Q: The target is a DUF2703 domain-containing protein from Natrialbaceae: MTPETDARAHPNVDVETMSPDAYRTRTLRVDFLFLDRNDCDRCSGTEDSLHRAIDRLAPLFDDLGVEIVVRNVRVETAADARRTRLASSPTIRIDGRDVQPAIDESPCNSCSDLCGGETGVDCRTWLFDGERHSRAPVALLVDALLRAAFSDRWERYGTRERDAETGDPYRLPENLRTFFEATERGQGGENETEPCC

The starting nanobody, numbered sequentially along its chain, is: QVQLVETGGGLVQAGGSLRLSCAASGNISGINAMGWYRQAPGKQRELVAAIKSSGVKIYADSVQGRFTISRDNAKNAVYLQMNSLTPEDTAVYFCNAKRTPSVIGSEDADYWGQGTQVTVSS

Computed backbone of the complex, before any changes:
């Protein structure tokens, strides 16, 4: 059984289309989606891992005619989350496909969780080599970038995440709903907070 | 120590264009990326665009397709071509330079210019 969504083989590759005369500059689009919040060490750590992975691969990709363009997508509102179909923060997509479509989360360790809890949110955890990581491992991201660059069938991995027009109806995850509701109450509601840490 | 000099801000009508320039001087070895952040009244400072020493370009979602970042390595300068400007692009634009994240905790974090005002009128 050979699922059409599995692009590890070359089922539709024509040898003549892979000739040097058929080369075109290819743009690999990397989206980094994150909730608009300050002081998220796990989110910034994953961003750092992404850029370390990109820096390691850039000379190779330049030789291959592969241009990398990164898009930073700040998610400020529930409407932004719906527009981008954000499932967990942070999210990394390559050509619209989540590098790890299975969602796993844990509480973010920060003083904000102690200072009121209403701005706290679960952050994405990353599964790699049989272990959970609070920050995406560089190796996970290098692997994803290499597969995206060398597979004409990258779209067979994960579901493309674009806008609501092309996918299943988006349902705001409970974790995100709680976060946005707490943010709105904090702006216009009660101001009692404990000293942080 | 790195010094960043910005030019090119100003007032422009909606639909118009501006080009920002930023030149770096001083101890520029080890700078991994240069680019622009912006801060509008009442909003947090946000990344607009950056170009890494590798040539990789990074854009905020809100400017993708309208703004183009480029670099002149001989002058250690980066440029931001801003097209199809709208009033929502009104902000102070800050040139920024970053060194690679250090495996040693003694590296400087970020360097900033003084900022240049961009105002887009309707």
């Amino acid at each position: 059984m050979t699922p059409e969504t599995d692009a590890r083989a070359h089922p539709n590759v024509d040898v003549e289309t892979m000739s040097p005369d058929a080369y075109r500059t290819r743009t690999l689009r990397v989206d980094f989606l994150f909730l608009d919040r300050n002081d998220c060490d796990r989110c910034s750590g994953t961003e750092d891992s992404l850029h370390r992975a990109i820096d390691r691969l850039a000379p190779l990709f330049d030789d291959l005619g592969v241009e990398i363009v990164v898009r930073n997508v700040r998610v400020e509102t529930a409407a932004d989350a719906r527009r981008t179909r954000l499932a967990s923060s942070p999210t990394i997509r390559i050509d619209g496909r989540d590098v790890q479509p299975a969602i796993d989360e844990s509480p973010c360790n920060s003083c904000s969780d102690l200072c009121g809890g209403e701005t706290g949110v679960d952050c994405r955890t990353w599964l790699f080599d049989g272990e959970r990581h609070s920050r995406a491992p560089v190796a996970l991201l290098v692997d994803a970038l290499l597969r995206a660059a060398f597979s004409d069938r990258w779209e067979r991995y994960g579901t493309r995440e674009r806008d609501a027009e092309t996918g299943d109806p988006y349902r705001l995850p409970e974790n995100l709903r709680t976060f946005f509701e707490a943010t709105e109450r904090g702006q216009g509601g009660e101001n009692e907070t404990e000293p942080c840490c | 120590q790195v010094q960043l000099v910005e030019t090119g801000g100003g007032l422009v009508q909606a639909g118009g264009s501006l080009r920002l320039s930023c030149a770096a001087s001083g101890n520029i070895s080890g700078i991994n990326a240069m680019g622009w952040y912006r801060q509008a009244p009442g909003k947090q400072r946000e990344l607009v665009a950056a170009i890494k020493s590798s040539g990789v370009k990074i854009y905020a979602d809100s400017v993708q397709g309208r703004f183009t970042i480029s670099r002149d390595n001989a002058k250690n300068a980066v440029y931001l071509q801003m097209n199809s400007l709208t009033p929502e692009d009104t902000a102070v634009y800050f040139c920024n330079a970053k060194r690679t994240p250090s495996v040693i905790g003694s590296e400087d974090a970020d360097y900033w210019g003084q900022g240049t005002q961009v105002t887009v009128s309707s």

A: All structures and outcomes here are computed predictions, with no binding measured.

Q: The first trial changes binder serine 54 to glycine, valine 56 to leucine and tyrosine 59 to asparagine, all in CDR2. Ser54 grazes target Asp55 and Ala58, and Val56 rests on target Ile54 and Ile68. Tyr59 lies against target Val69, pairing backbones with Val70 and Asn72. Does this reduce predicted affinity?

A: Yes, sharply. No reliable pose emerges, so no single replacement can be blamed. The starting design remains the current lead.

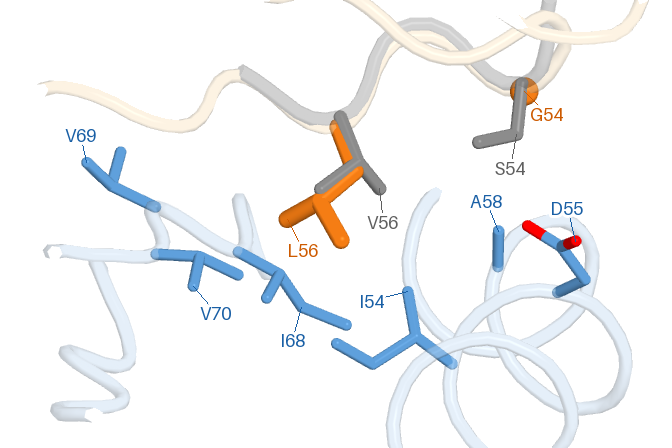
Valine 56 to leucine and serine 54 to glycine, overlaid near target Ile54 and Ile68, with old side chains gray, new ones orange and target residues blue. These views use one predicted model apiece and draw its polar contacts as dashes; the description keeps to bonds found in a majority of the models.

Q: Suppose tyrosine 59, on target Val69, goes to leucine, and CDR3 proline 101, with no steady contact, to glutamate. Is the modelled binder stronger or weaker?

A: Weaker. Leu59 keeps the backbone bonds but loses the packing on target Val69, which may need the larger ring. A new salt bridge from binder Glu46 to target Arg74 apparently cannot compensate.

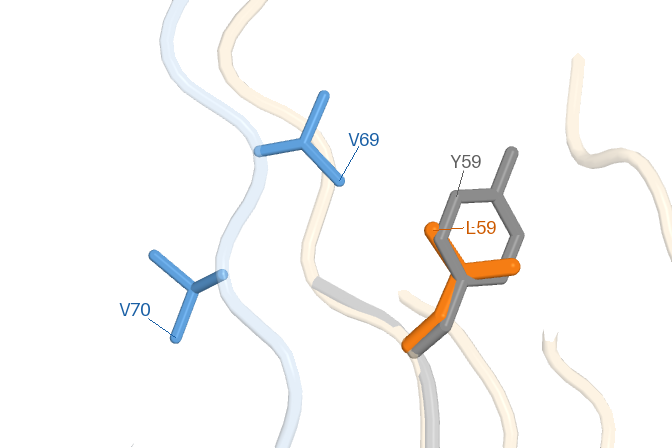
Tyrosine 59 to leucine, beside target Val69 and Val70.

Q: Binder Lys52 touches target His51 and salt-bridges Asp55, while binder Lys57 pairs backbones with target Val70. What do lysine 52 to arginine, lysine 57 to asparagine and proline 101 to serine do?

A: They greatly weaken predicted binding, leaving no dependable pose to explain why.

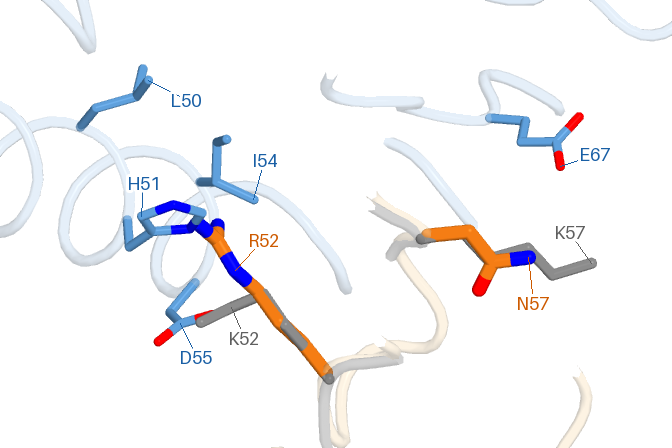
Lysine 52 to arginine and lysine 57 to asparagine, overlaid near target His51, Asp55 and Glu67.

Q: Take valine 56 to serine, at target Ile54 and Ile68, with lysine 57 to proline, at target Val70. Does this retain, exceed or fall short of the current lead's predicted binding?

A: It falls far short, without a settled pose. Serine probably suits the hydrophobic patch poorly, and proline lacks the amide hydrogen used in strand pairing.

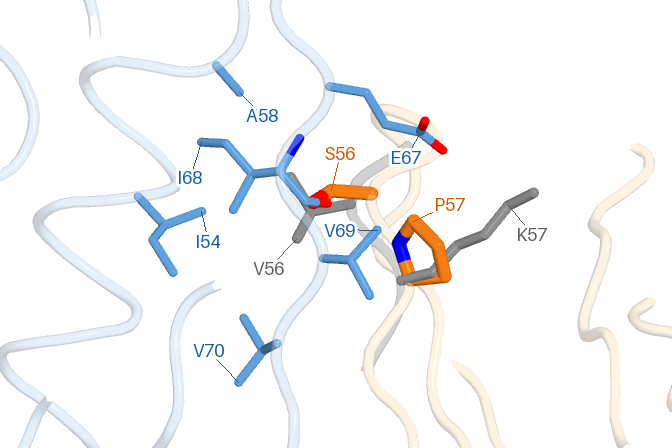
Valine 56 to serine and lysine 57 to proline, overlaid near target Ile54, Ile68 and Val70.

Q: Do valine 56 to tyrosine and tyrosine 59 to arginine, at those target isoleucines and Val69 respectively, give better predicted affinity?

A: No, much poorer, and placement is uncertain. Tyrosine may crowd the isoleucines, while arginine brings charge to a nonpolar contact.

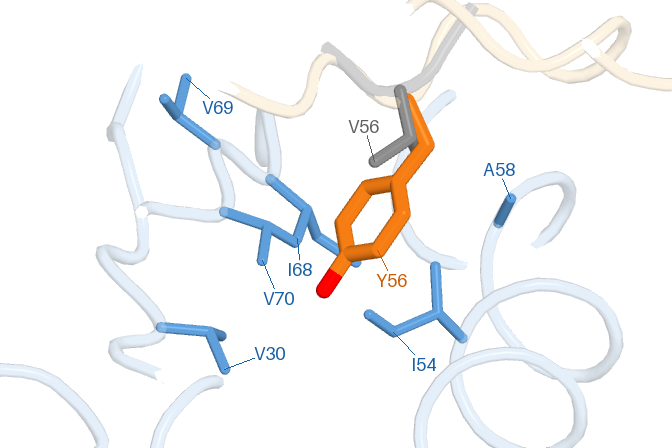
Valine 56 to tyrosine, overlaid near target Ile54 and Ile68.

Q: Binder Ser102 brushes target Arg52. With serine 102 to threonine, plus serine 54 to glycine and valine 56 to serine, is modelled binding tighter or looser?

A: Far looser, with no convincing pose. Losing Val56's hydrophobic packing is a plausible cause, though not an isolated one.

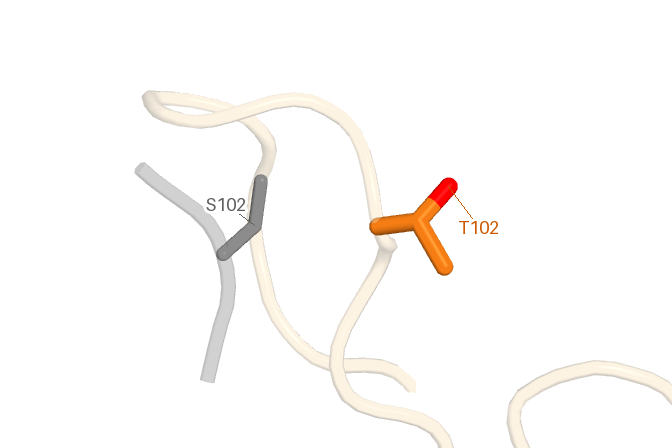
Serine 102 to threonine, overlaid on the earlier pose, with no target residue close enough to draw.

Q: Next come lysine 57 to threonine, at the pairing with target Val70, and serine 106 to proline, where there is no steady contact. Do they reduce predicted affinity?

A: Yes, severely. No pose is trustworthy, and the old contacts don't explain the loss.

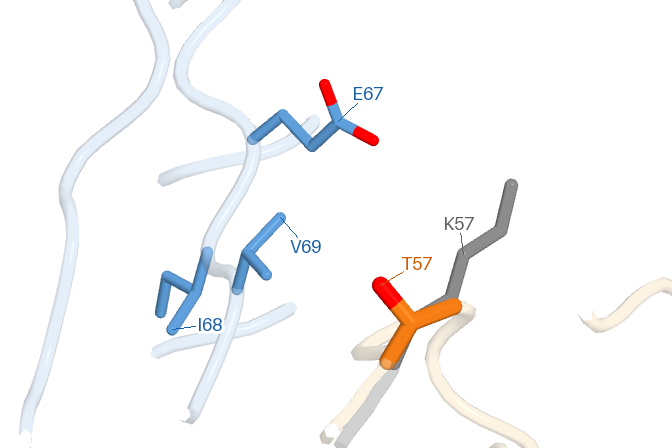
Lysine 57 to threonine, overlaid near target Glu67, Ile68 and Val69.

Q: Binder Ile58 sits against target His51 and Val70. Would isoleucine 58 to methionine, with serine 102 to leucine near target Arg52, make a stronger or weaker predicted binder?

A: Weaker. Met58 keeps both contacts, and Leu102 meets target His51 while binder Lys52 loses it. The longer side chains may crowd that histidine.

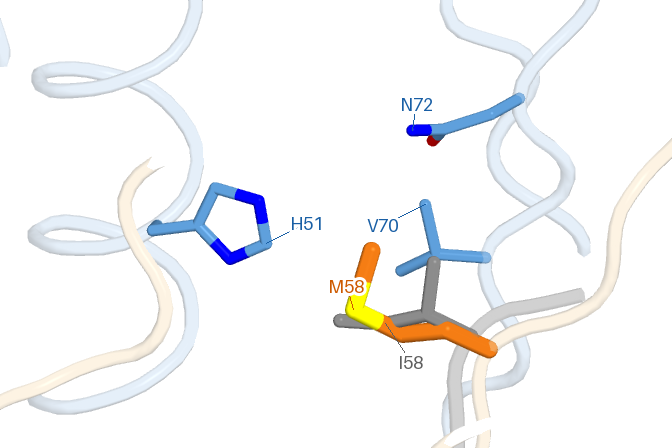
Isoleucine 58 to methionine, beside target His51, Val70 and Asn72.

Q: What does isoleucine 58 to valine do at that same site, together with valine 103 to glutamine, where there is no stable contact?

A: The pair strengthens predicted binding and becomes the current lead. Val58 keeps target Val70 but releases His51, and Gln103 grazes target Asp48. Extra room around the histidine may help, but either replacement could be responsible.

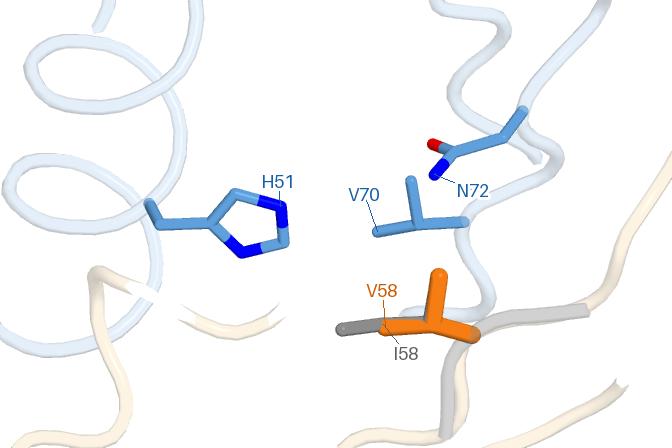
Isoleucine 58 to valine, beside target His51, Val70 and Asn72.

Q: Binder Val56 and Val58 cover target Ile54, Ile68 and Val70, and binder Gly105 skims target Glu47. Do valine 56 to tyrosine, valine 58 to leucine and glycine 105 to lysine retain, exceed or fall short of the current lead's computed binding?

A: They fall far short, with no clear pose. All three add bulk, perhaps more than fits.

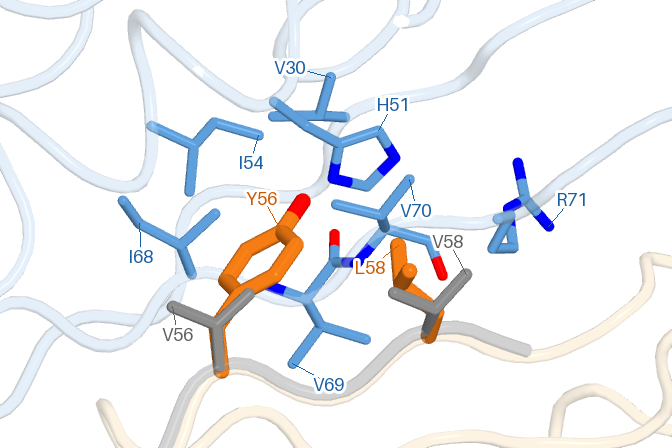
Valine 56 to tyrosine and valine 58 to leucine, overlaid near target Ile54, Ile68 and Val70.

Q: Binder Gly55 has no steady partner, and Ile104 lightly touches target His51. Do glycine 55 to asparagine and isoleucine 104 to phenylalanine improve predicted affinity?

A: Yes, and both carry forward. Phe104 lies against target Glu47 and His51, its backbone hydrogen-bonding to Asp48. New contacts also link binder Glu46, Lys57 and Pro101 to target Arg74, Ile68 and Asp55, respectively. The ring may seat CDR3 on the helix, though Asn55, still without a partner, could help indirectly.

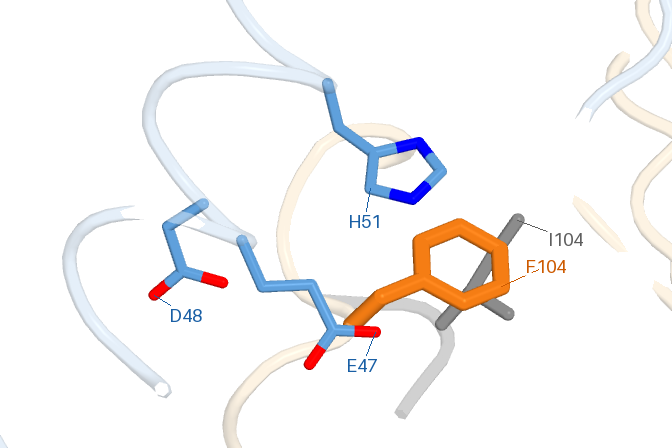
Isoleucine 104 to phenylalanine, beside target Glu47, Asp48 and His51.

Q: Binder Ser102 now contacts target His51, Arg52 and Asp55, Gln103 grazes target Asp48, and Gly105's backbone bonds to target Ser44 and Asp48. With serine 102 to histidine, glutamine 103 to asparagine and glycine 105 to serine, is predicted binding tighter or looser?

A: Tighter, making this the current lead. His102 hydrogen-bonds to target Asp48 and Asp55 while resting against His51 and Arg52. Asn103 brushes target Glu47. Ser105 touches target Phe34 and hydrogen-bonds to Glu47 and Arg74. This polar network probably suits the acidic helix enough to outweigh losses, including binder Glu46's salt bridge.

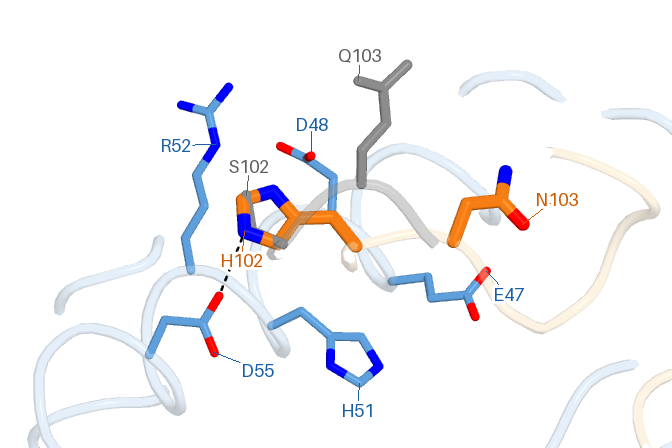
Serine 102 to histidine and glutamine 103 to asparagine, beside target Glu47, Asp48 and Asp55.

Q: Binder Lys57 now salt-bridges target Glu67, and His102 spans the two target aspartates. Do lysine 57 to glutamate and histidine 102 to tyrosine reduce expected affinity?

A: Yes, drastically, and no firm pose remains. Glutamate likely repels target Glu67, and tyrosine cannot mimic histidine's two ring nitrogens.

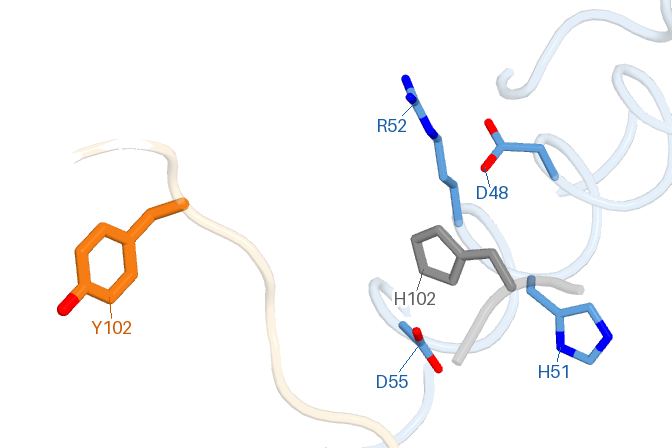
Histidine 102 to tyrosine, overlaid near target Asp48, His51, Arg52 and Asp55.

Q: Binder Val56 still meets the target isoleucines, Pro101 skims target His51 and Asp55, and Phe104 contacts target Glu47 and His51. Would valine 56 to isoleucine, proline 101 to methionine and phenylalanine 104 to glycine give a stronger or weaker modelled binder?

A: Much weaker, with no credible placement. Removing both rings may loosen CDR3, and even isoleucine may be too large at 56.

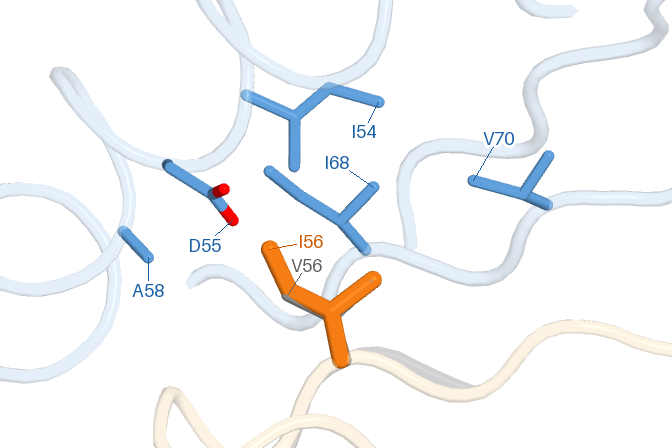
Valine 56 to isoleucine, beside target Ile54, Ile68 and Val70.

Q: What happens with lysine 57 to asparagine, at the bridge to target Glu67, and serine 105 to glutamine, at target Phe34, Glu47 and Arg74?

A: Predicted binding weakens greatly. Asn57 keeps its backbone pairing without the salt bridge, Gln105 has no steady contact, and binder His102 loses its hydrogen bond to target Asp48. New contacts from binder Ser54 and Asn55 to target Asp62 seemingly cannot offset these losses.

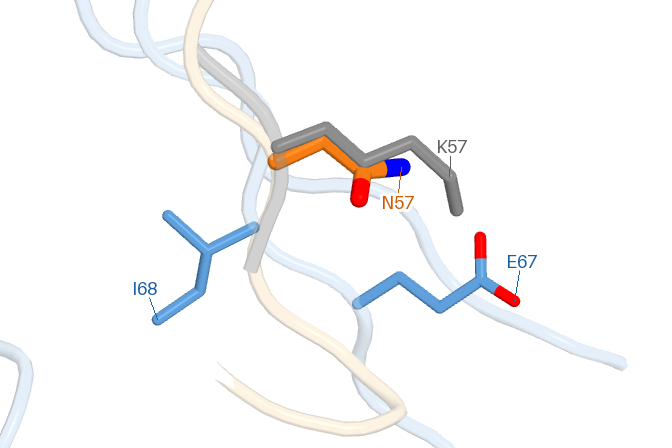
Lysine 57 to asparagine, beside target Glu67 and Ile68.

Q: Which design is best overall?

A: The one carrying Asn55, Val58, His102, Asn103, Phe104 and Ser105, predicted to bind far better than the start: QVQLVETGGGLVQAGGSLRLSCAASGNISGINAMGWYRQAPGKQRELVAAIKSSNVKVYADSVQGRFTISRDNAKNAVYLQMNSLTPEDTAVYFCNAKRTPHNFSSEDADYWGQGTQVTVSS

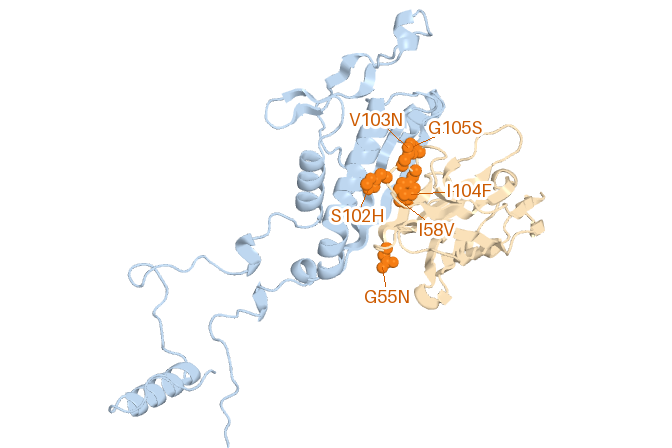
The final complex, with target pale blue, binder pale orange and side chains that differ from the start as orange spheres.

Q: What does this target want from a binder?

A: The predictions favor backbone pairing from binder residues 57, 59 and 61 along the target strand between Ile68 and Asn72. Compact valines at 56 and 58 cover the hydrophobic patch, and aromatic Tyr59 covers target Val69. Salt bridges join binder Lys52 to target Asp55, Lys57 to target Glu67, and the never-varied Asp61 to target Arg71 and Arg83.

Against the helix, they favor histidine at binder position 102 between the aspartates, an aromatic ring at 104 on target His51, and a small hydrogen-bonding residue at 105.

They disfavor replacing Val56, Lys57 or Tyr59, or putting longer side chains at 58 or 105. Every trial combines replacements, so each preference remains an inference.